The target is the ascorbate-specific IIB component of the PTS system from Bacillaceae, or possibly one domain of it.

Target sequence: MNKKPEILMVCGAGLGSSFACEMNVEDVLKEQNMEAKLSHCDISTASSTPADVIVTGANFESQFKQYDIQIPIIYLQRMVDKNEIRDKLLPELEKL

Starting binder sequence: SEEEEEEEEEEELEKEYIEVVEIMKDKQKRFKKMVKNGEDKKEIKKYKKKLKKFVKEMKKFAKKGKGKGARMVRKQIKALEKVLKKAS

Computed backbone of the complex, before any changes:
């Protein structure tokens, strides 16, 4: 919490849905008076993109297990669900 | 099979379009509320700029889509653009 966490959104087949997910994450953080550096990318570049936490869709869990990713990964059932985002993301951010 | 794989990819993309439409509606609602409540003009302007960028990205996301979801995204883009122009 002493530094600005870097959160990487990988929430779909393309950059469009990852951007939409980023918008929701930003809104959740603003509601909680938290700051973070937000970015988004395709799943193919996720393993090579520096971040403190990855936020992705639950449907990508098997693909992410194929990569050797050492940071926390948040799997969302629905990226529209701001309560799910808050409940899953905030505990991981507090551990940083 | 290749046919099953393509059907699963199309189904997943359709779900993504539907979720994106829901997010677009939520952000439109939030923007309208900020204006109605008379929130800080700098904050409204910043959010409007973010929504314009969101529209630009959604246009790219839906441009080549042929299904119902993509058409819903394009329809929602027009609705959001109308709201943004009205507020300027």

None of these binders has been made or assayed, so every structure and every effect on binding is a computed prediction.

The first candidate carries K27L and E43K, and its predicted affinity decreases sharply. In the starting design, Lys27 on the binder's first helix forms a salt bridge with target Asp27, hydrogen-bonds to target Asn24 and lies against target Met23. Glu43, on the second helix, pairs with target Lys30. Leucine cannot make those polar bonds, and a lysine at 43 would face a like charge. The candidate cannot be placed reliably on the target, so either swap may be responsible.

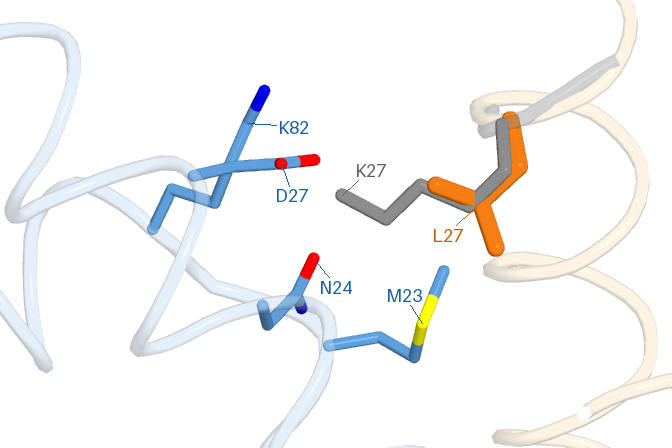
K27L overlaid on the baseline pose near target Met23, Asn24, Asp27 and Lys82, with the old side chain gray, the new one orange and target residues blue. These views use one predicted model apiece and draw its polar contacts as dashes; the discussion ignores those that don't recur across predictions.

With E22D, computed binding goes down. Binder Glu22 forms a salt bridge with Arg78 in a target loop, whereas the aspartate only rests against target Val80. The charge is the same, so the shorter side chain probably lacks the reach to pair with the arginine.

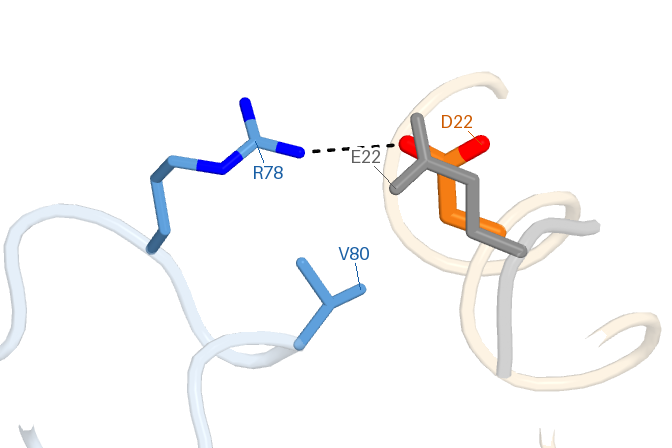
E22D with target Arg78 and Val80.

Combining E16D with K27Q brings a large decrease in predicted affinity. Binder Glu16 nestles against target Gly12, Ala13 and Ser17, hydrogen-bonding to the Ala13 backbone and to Ser17. Aspartate may be too short for these bonds, while glutamine at 27 gives up the charge that pairs with target Asp27. No dependable model of the complex emerges, and the two effects cannot be separated.

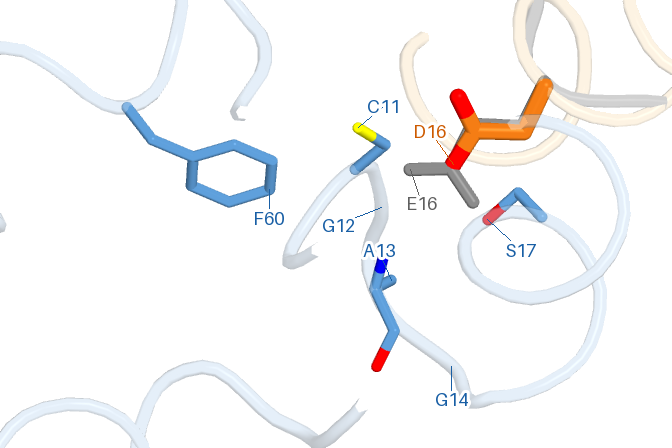
E16D overlaid on the baseline pose, with target Cys11 through Gly14, Ser17 and Phe60.

The swap M58N, on the second helix, makes computed binding go up. Binder Met58 simply lies against target Gly16. Asparagine keeps that contact and adds a hydrogen bond to the glycine's backbone. Glycine has no side chain to cover its main chain, which plausibly makes a well-placed polar partner more useful here than a nonpolar one. This candidate becomes the baseline.

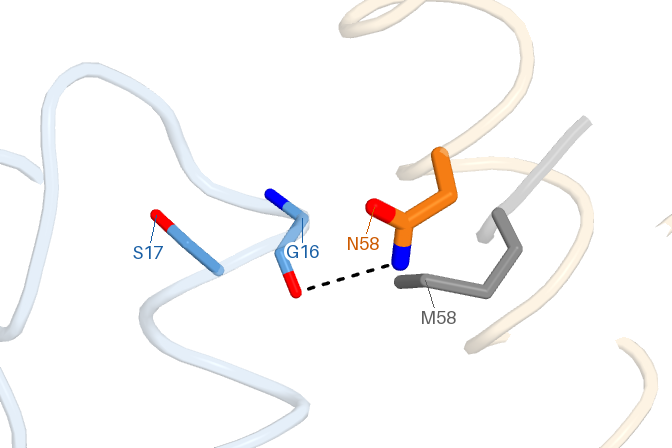
M58N with target Gly16 and Ser17.

Next come K27N and V55I, with which computed binding goes down steeply. Asn27 of the binder touches target Phe19, but the lysine's bonds to target Asn24 and Asp27 are gone, as is the nearby salt bridge from binder Asp26 to target Lys82. Binder position 55 makes no lasting target contact with either side chain. The loss of the lysine is the likelier cause, although an effect of Ile55 on the binder's fold is not excluded.

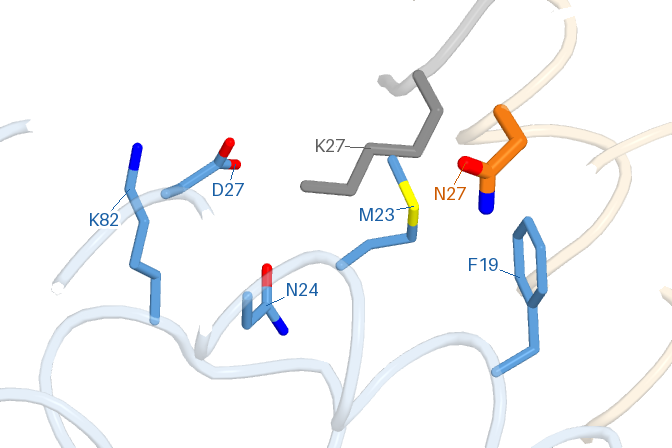
K27N with target Phe19, Met23, Asn24, Asp27 and Lys82.

For E16I together with I23Y, predicted affinity decreases greatly. Isoleucine at 16 cannot make the glutamate's hydrogen bonds to target Ala13 and Ser17. Binder Ile23 sits among target Ala20, Asn24, Met79 and Val80, a largely nonpolar recess that a tyrosine may overfill. The resulting pose is too uncertain to show which change matters more.

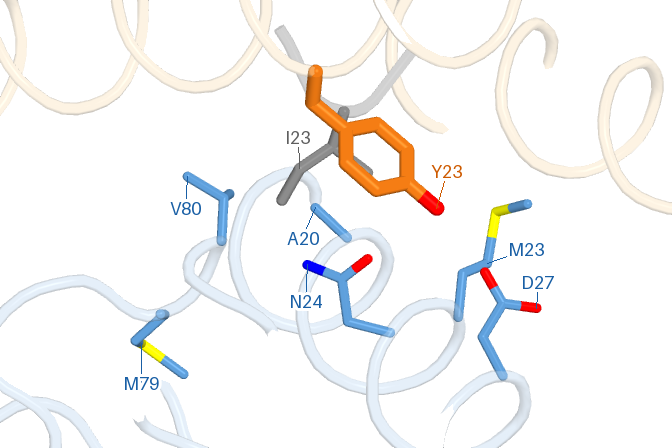
I23Y with target Ala20, Met23, Asn24, Asp27, Met79 and Val80.

I23V alone makes computed binding go down. Valine, one carbon smaller, still touches target Ala20 and Val80 but no longer reaches Asn24 or Met79. Elsewhere, binder Asn58 loses its hydrogen bond to target Gly16, and a new one from binder Glu57 to target His40 does not make up the difference. The recess appears to need the full length of isoleucine.

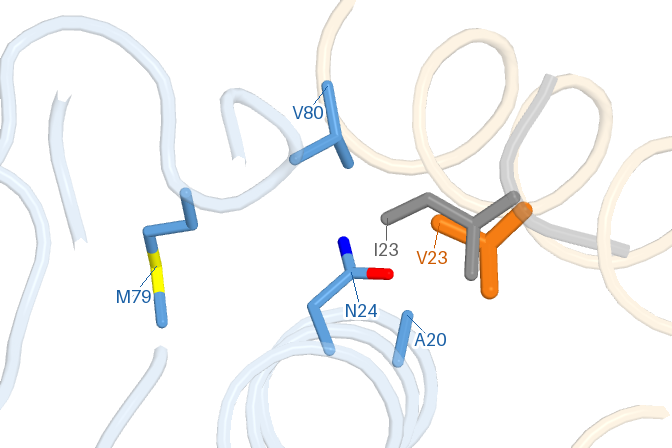
I23V with target Ala20, Asn24, Met79 and Val80.

Predicted affinity increases with F54L and E57L, both on the second helix. Leu54 covers the same target residues as the phenylalanine did, namely Phe19, Ala20 and Met23. At binder position 57, glutamate touches only target Leu15, whereas leucine also reaches Phe19 and His40. Replacing a charge with a nonpolar side chain on this hydrophobic face is a plausible source of the gain, though neither swap is tried alone. Both join Asn58 in the baseline.

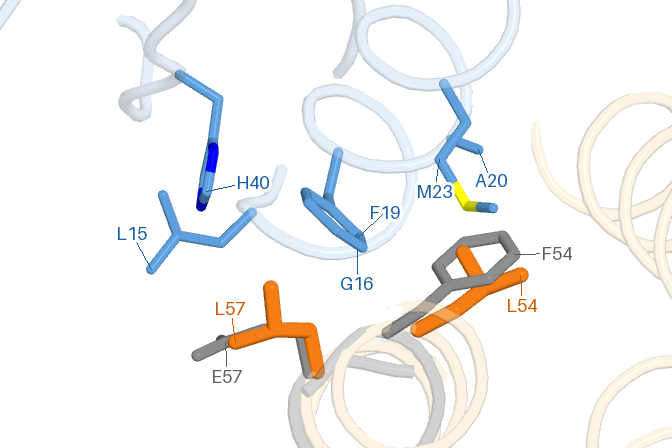
F54L and E57L with target Leu15, Gly16, Phe19, Ala20, Met23 and His40.

When the candidate carries N58S, computed binding goes down. Serine only grazes target Gly16, and the asparagine's hydrogen bond to that backbone disappears. Taken with the earlier methionine, this suggests that binder position 58 needs both a polar group and enough length to deliver it.

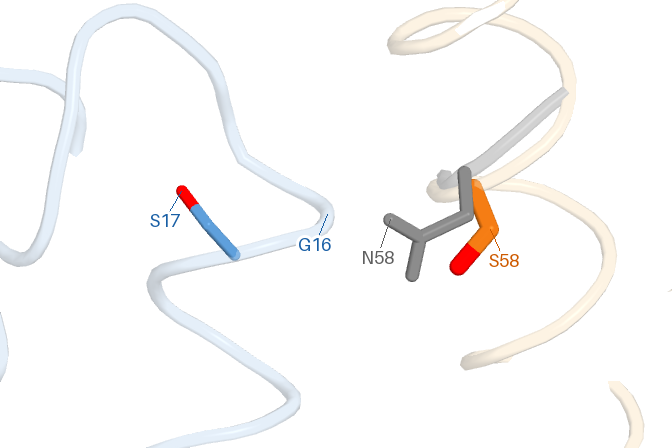
N58S with target Gly16 and Ser17.

The pair V20F and Y47F produces a large decrease in predicted affinity. Binder Val20 rests on target Ser17. Phenylalanine spreads onto target Gly16 and Ala20 as well, but binder Asn58 loses its hydrogen bond to Gly16. Binder residue 47 touches target Met23 with or without its hydroxyl. Crowding by the new ring at 20 is a reasonable, though unisolated, explanation.

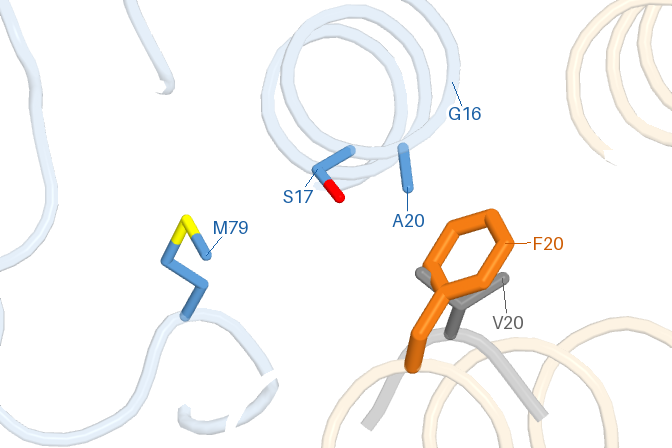
V20F with target Gly16, Ser17, Ala20 and Met79.

With V20K as the only swap, computed binding goes down sharply. Lysine trades the valine's packing on target Ser17 for a glancing contact with Gly16 and Ser17, and finds no acidic partner on the target. One helical turn away, binder Glu16 loses its contact with target Gly12 and its hydrogen bond to the Ala13 backbone. A long, charged side chain seems to disturb a spot where the two proteins approach closely.

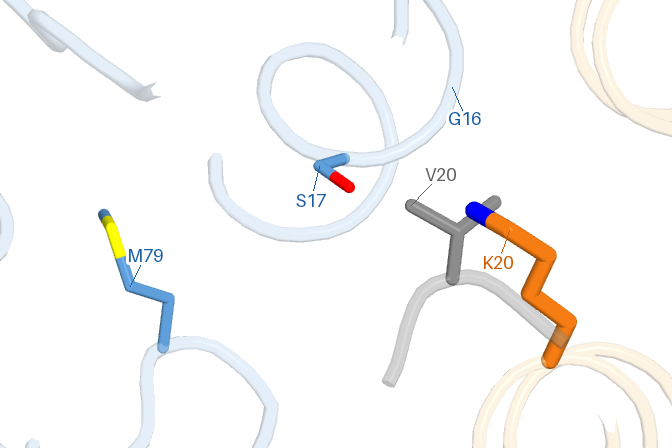
V20K with target Gly16, Ser17 and Met79.

A candidate with E16L and L54Y shows a steep decrease in predicted affinity. Leucine at 16 offers nothing to replace the glutamate's hydrogen bonds to target Ala13 and Ser17. Tyrosine at 54 brings a hydroxyl to the nonpolar patch of target Phe19, Ala20 and Met23, where phenylalanine was accommodated earlier. The model finds no trustworthy binding arrangement, leaving each swap's share unknown.

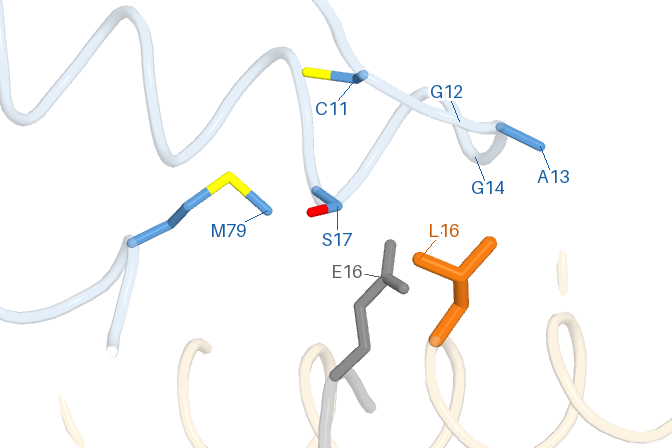
E16L with target Cys11 through Gly14, Ser17 and Met79.

V20I and L54M together make computed binding go down. Binder Ile20 still rests on target Ser17, and binder Met54 still covers target Phe19, Ala20 and Met23. Binder Glu12 even gains a hydrogen bond to target Asn59, so the contacts do not account for the result. Extra bulk at 20 or greater flexibility at 54 could contribute.

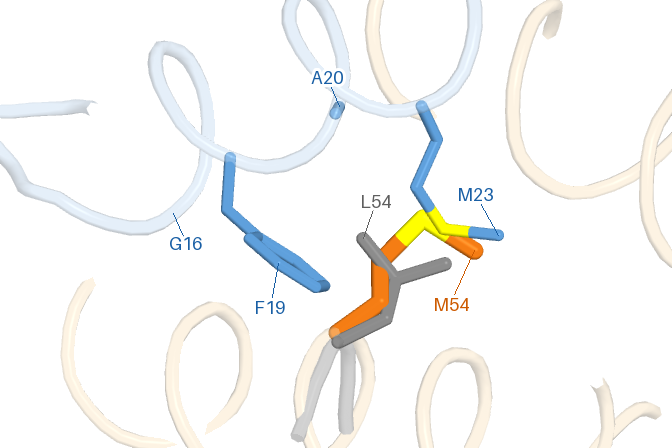
L54M with target Gly16, Phe19, Ala20 and Met23.

On the first helix, E19F causes predicted affinity to decrease. Binder Glu19 lies against target Met79, and phenylalanine extends this contact to target Cys11 and Ser17. However, binder Ile23 loses its own contact with Met79, and binder Glu12 parts from target Asn59. The ring may win its added surface by displacing neighbors that already fit well.

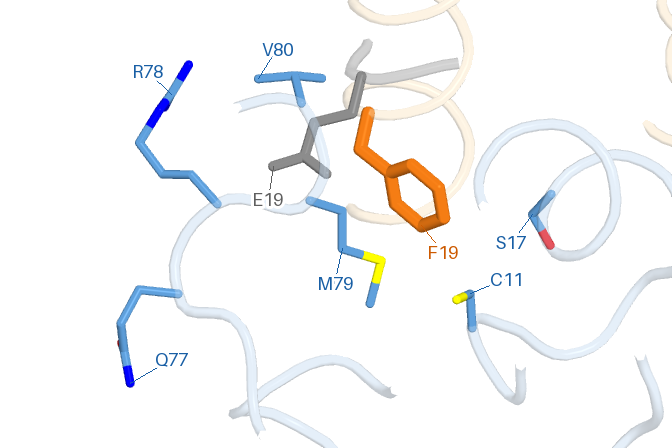
E19F with target Cys11, Ser17 and Gln77 through Val80.

Computed binding goes down for K27E paired with F61M. Glutamate at 27 still touches target Met23, but it loses the hydrogen bond to target Asn24 and faces target Asp27 with a like charge in place of a salt bridge. Binder Met61 adds target Gly14 and Gly16 to the phenylalanine's contact with Ser17. The charge reversal is the more evident liability, although the separate effect of Met61 is unknown.

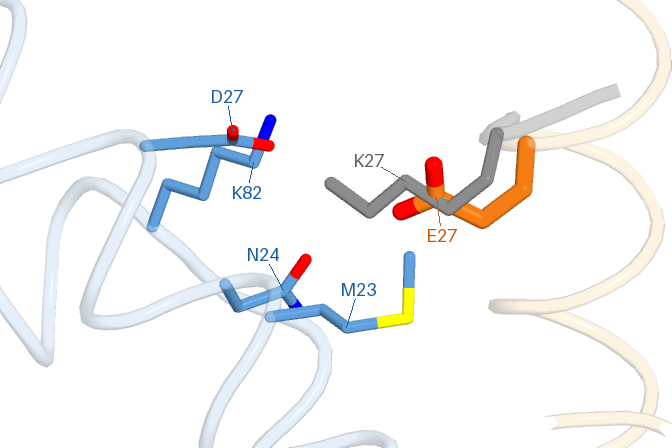
K27E with target Met23, Asn24, Asp27 and Lys82.

I23V is now tried on the baseline containing Leu54 and Leu57, and predicted affinity decreases. As before, valine keeps target Ala20 and Val80 but falls short of Met79. This time binder Asn58 retains its hydrogen bond, which strengthens the inference that the cost lies in an underfilled recess.

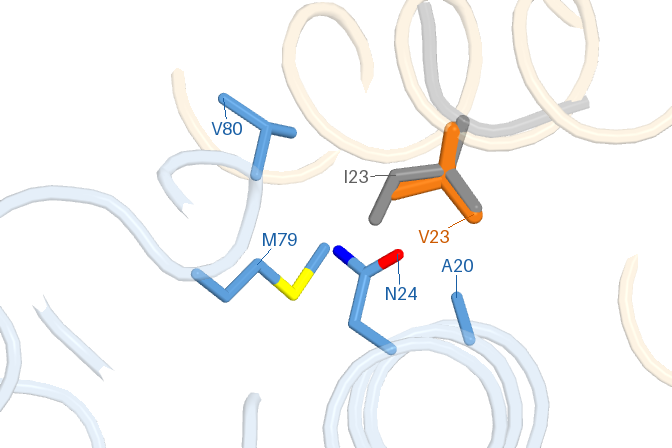
I23V with target Ala20, Asn24, Met79 and Val80.

With V20Q and I23W, computed binding goes down by a wide margin. Binder Gln20 gains a hydrogen bond to target Ser17, and binder Trp23 adds target Cys21 and Asn24 to the isoleucine's contacts. Meanwhile binder Glu16 no longer lies against target Gly12 and Ala13, and binder Glu12 leaves target Asn59. One or both larger side chains may lever this stretch of the first helix away from the target.

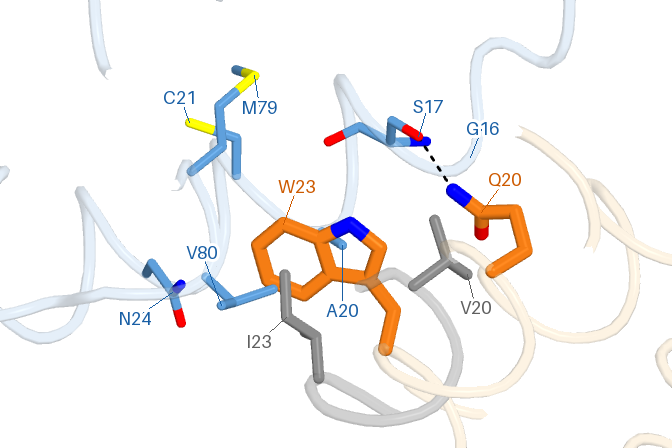
V20Q and I23W with target Gly16, Ser17, Ala20, Cys21, Asn24, Met79 and Val80.

The swaps E4L and L51Y give an increase in predicted affinity. Binder position 4 has no persistent target contact before or after. Binder Leu51 brushes target Met23, and the tyrosine makes no stable contact at all. The interface therefore does not explain the gain, which might come from a change within the binder. Both swaps are carried forward.

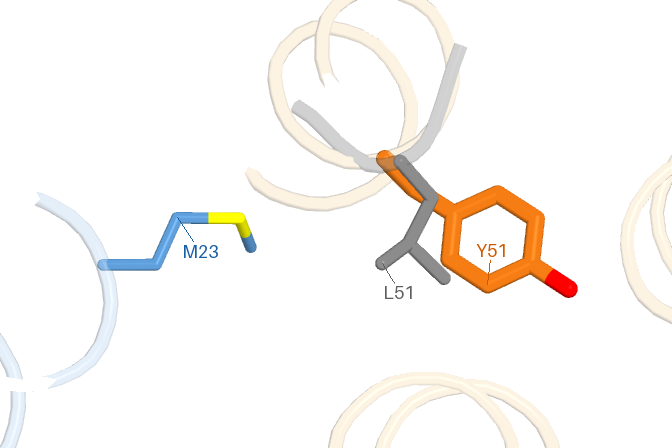
L51Y with target Met23.

This last candidate is the best overall. It differs from the start by E4L, L51Y, F54L, E57L and M58N, its modelled interface is confident, and its predicted affinity is far higher.

Final binder sequence: SEELEEEEEEEELEKEYIEVVEIMKDKQKRFKKMVKNGEDKKEIKKYKKKYKKLVKLNKKFAKKGKGKGARMVRKQIKALEKVLKKAS

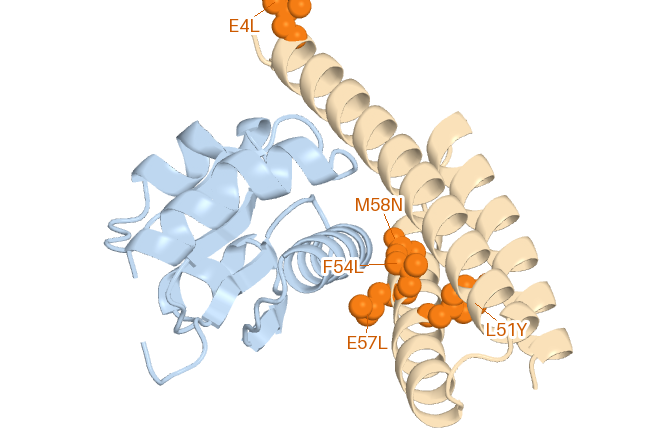
The final complex, with the target pale blue, the binder pale orange and side chains that differ from the start as orange spheres.

On the binder's first helix, the predictions favor Glu16 for hydrogen bonds to target Ala13 and Ser17, a compact Val20 over Ser17, and Ile23 to fill the recess formed by target Ala20, Met79 and Val80. They also favor complementary charges, with binder Glu22 reaching target Arg78 and binder Lys27 pairing with target Asp27. The evidence for Glu16 and Lys27 is less direct, since each is replaced only alongside another swap. On the second helix, they favor leucines at 54 and 57, tried as a pair, against the hydrophobic face around target Phe19, and Asn58 for the backbone of target Gly16.

The changes to avoid, by these predictions, are larger side chains at binder position 20, aromatic rings at 19 or 23, shorter side chains at 22, 23 or 58, and loss of the charged residues at 16 and 27. Added contacts appear to be of little value when they unseat the ones that already fit.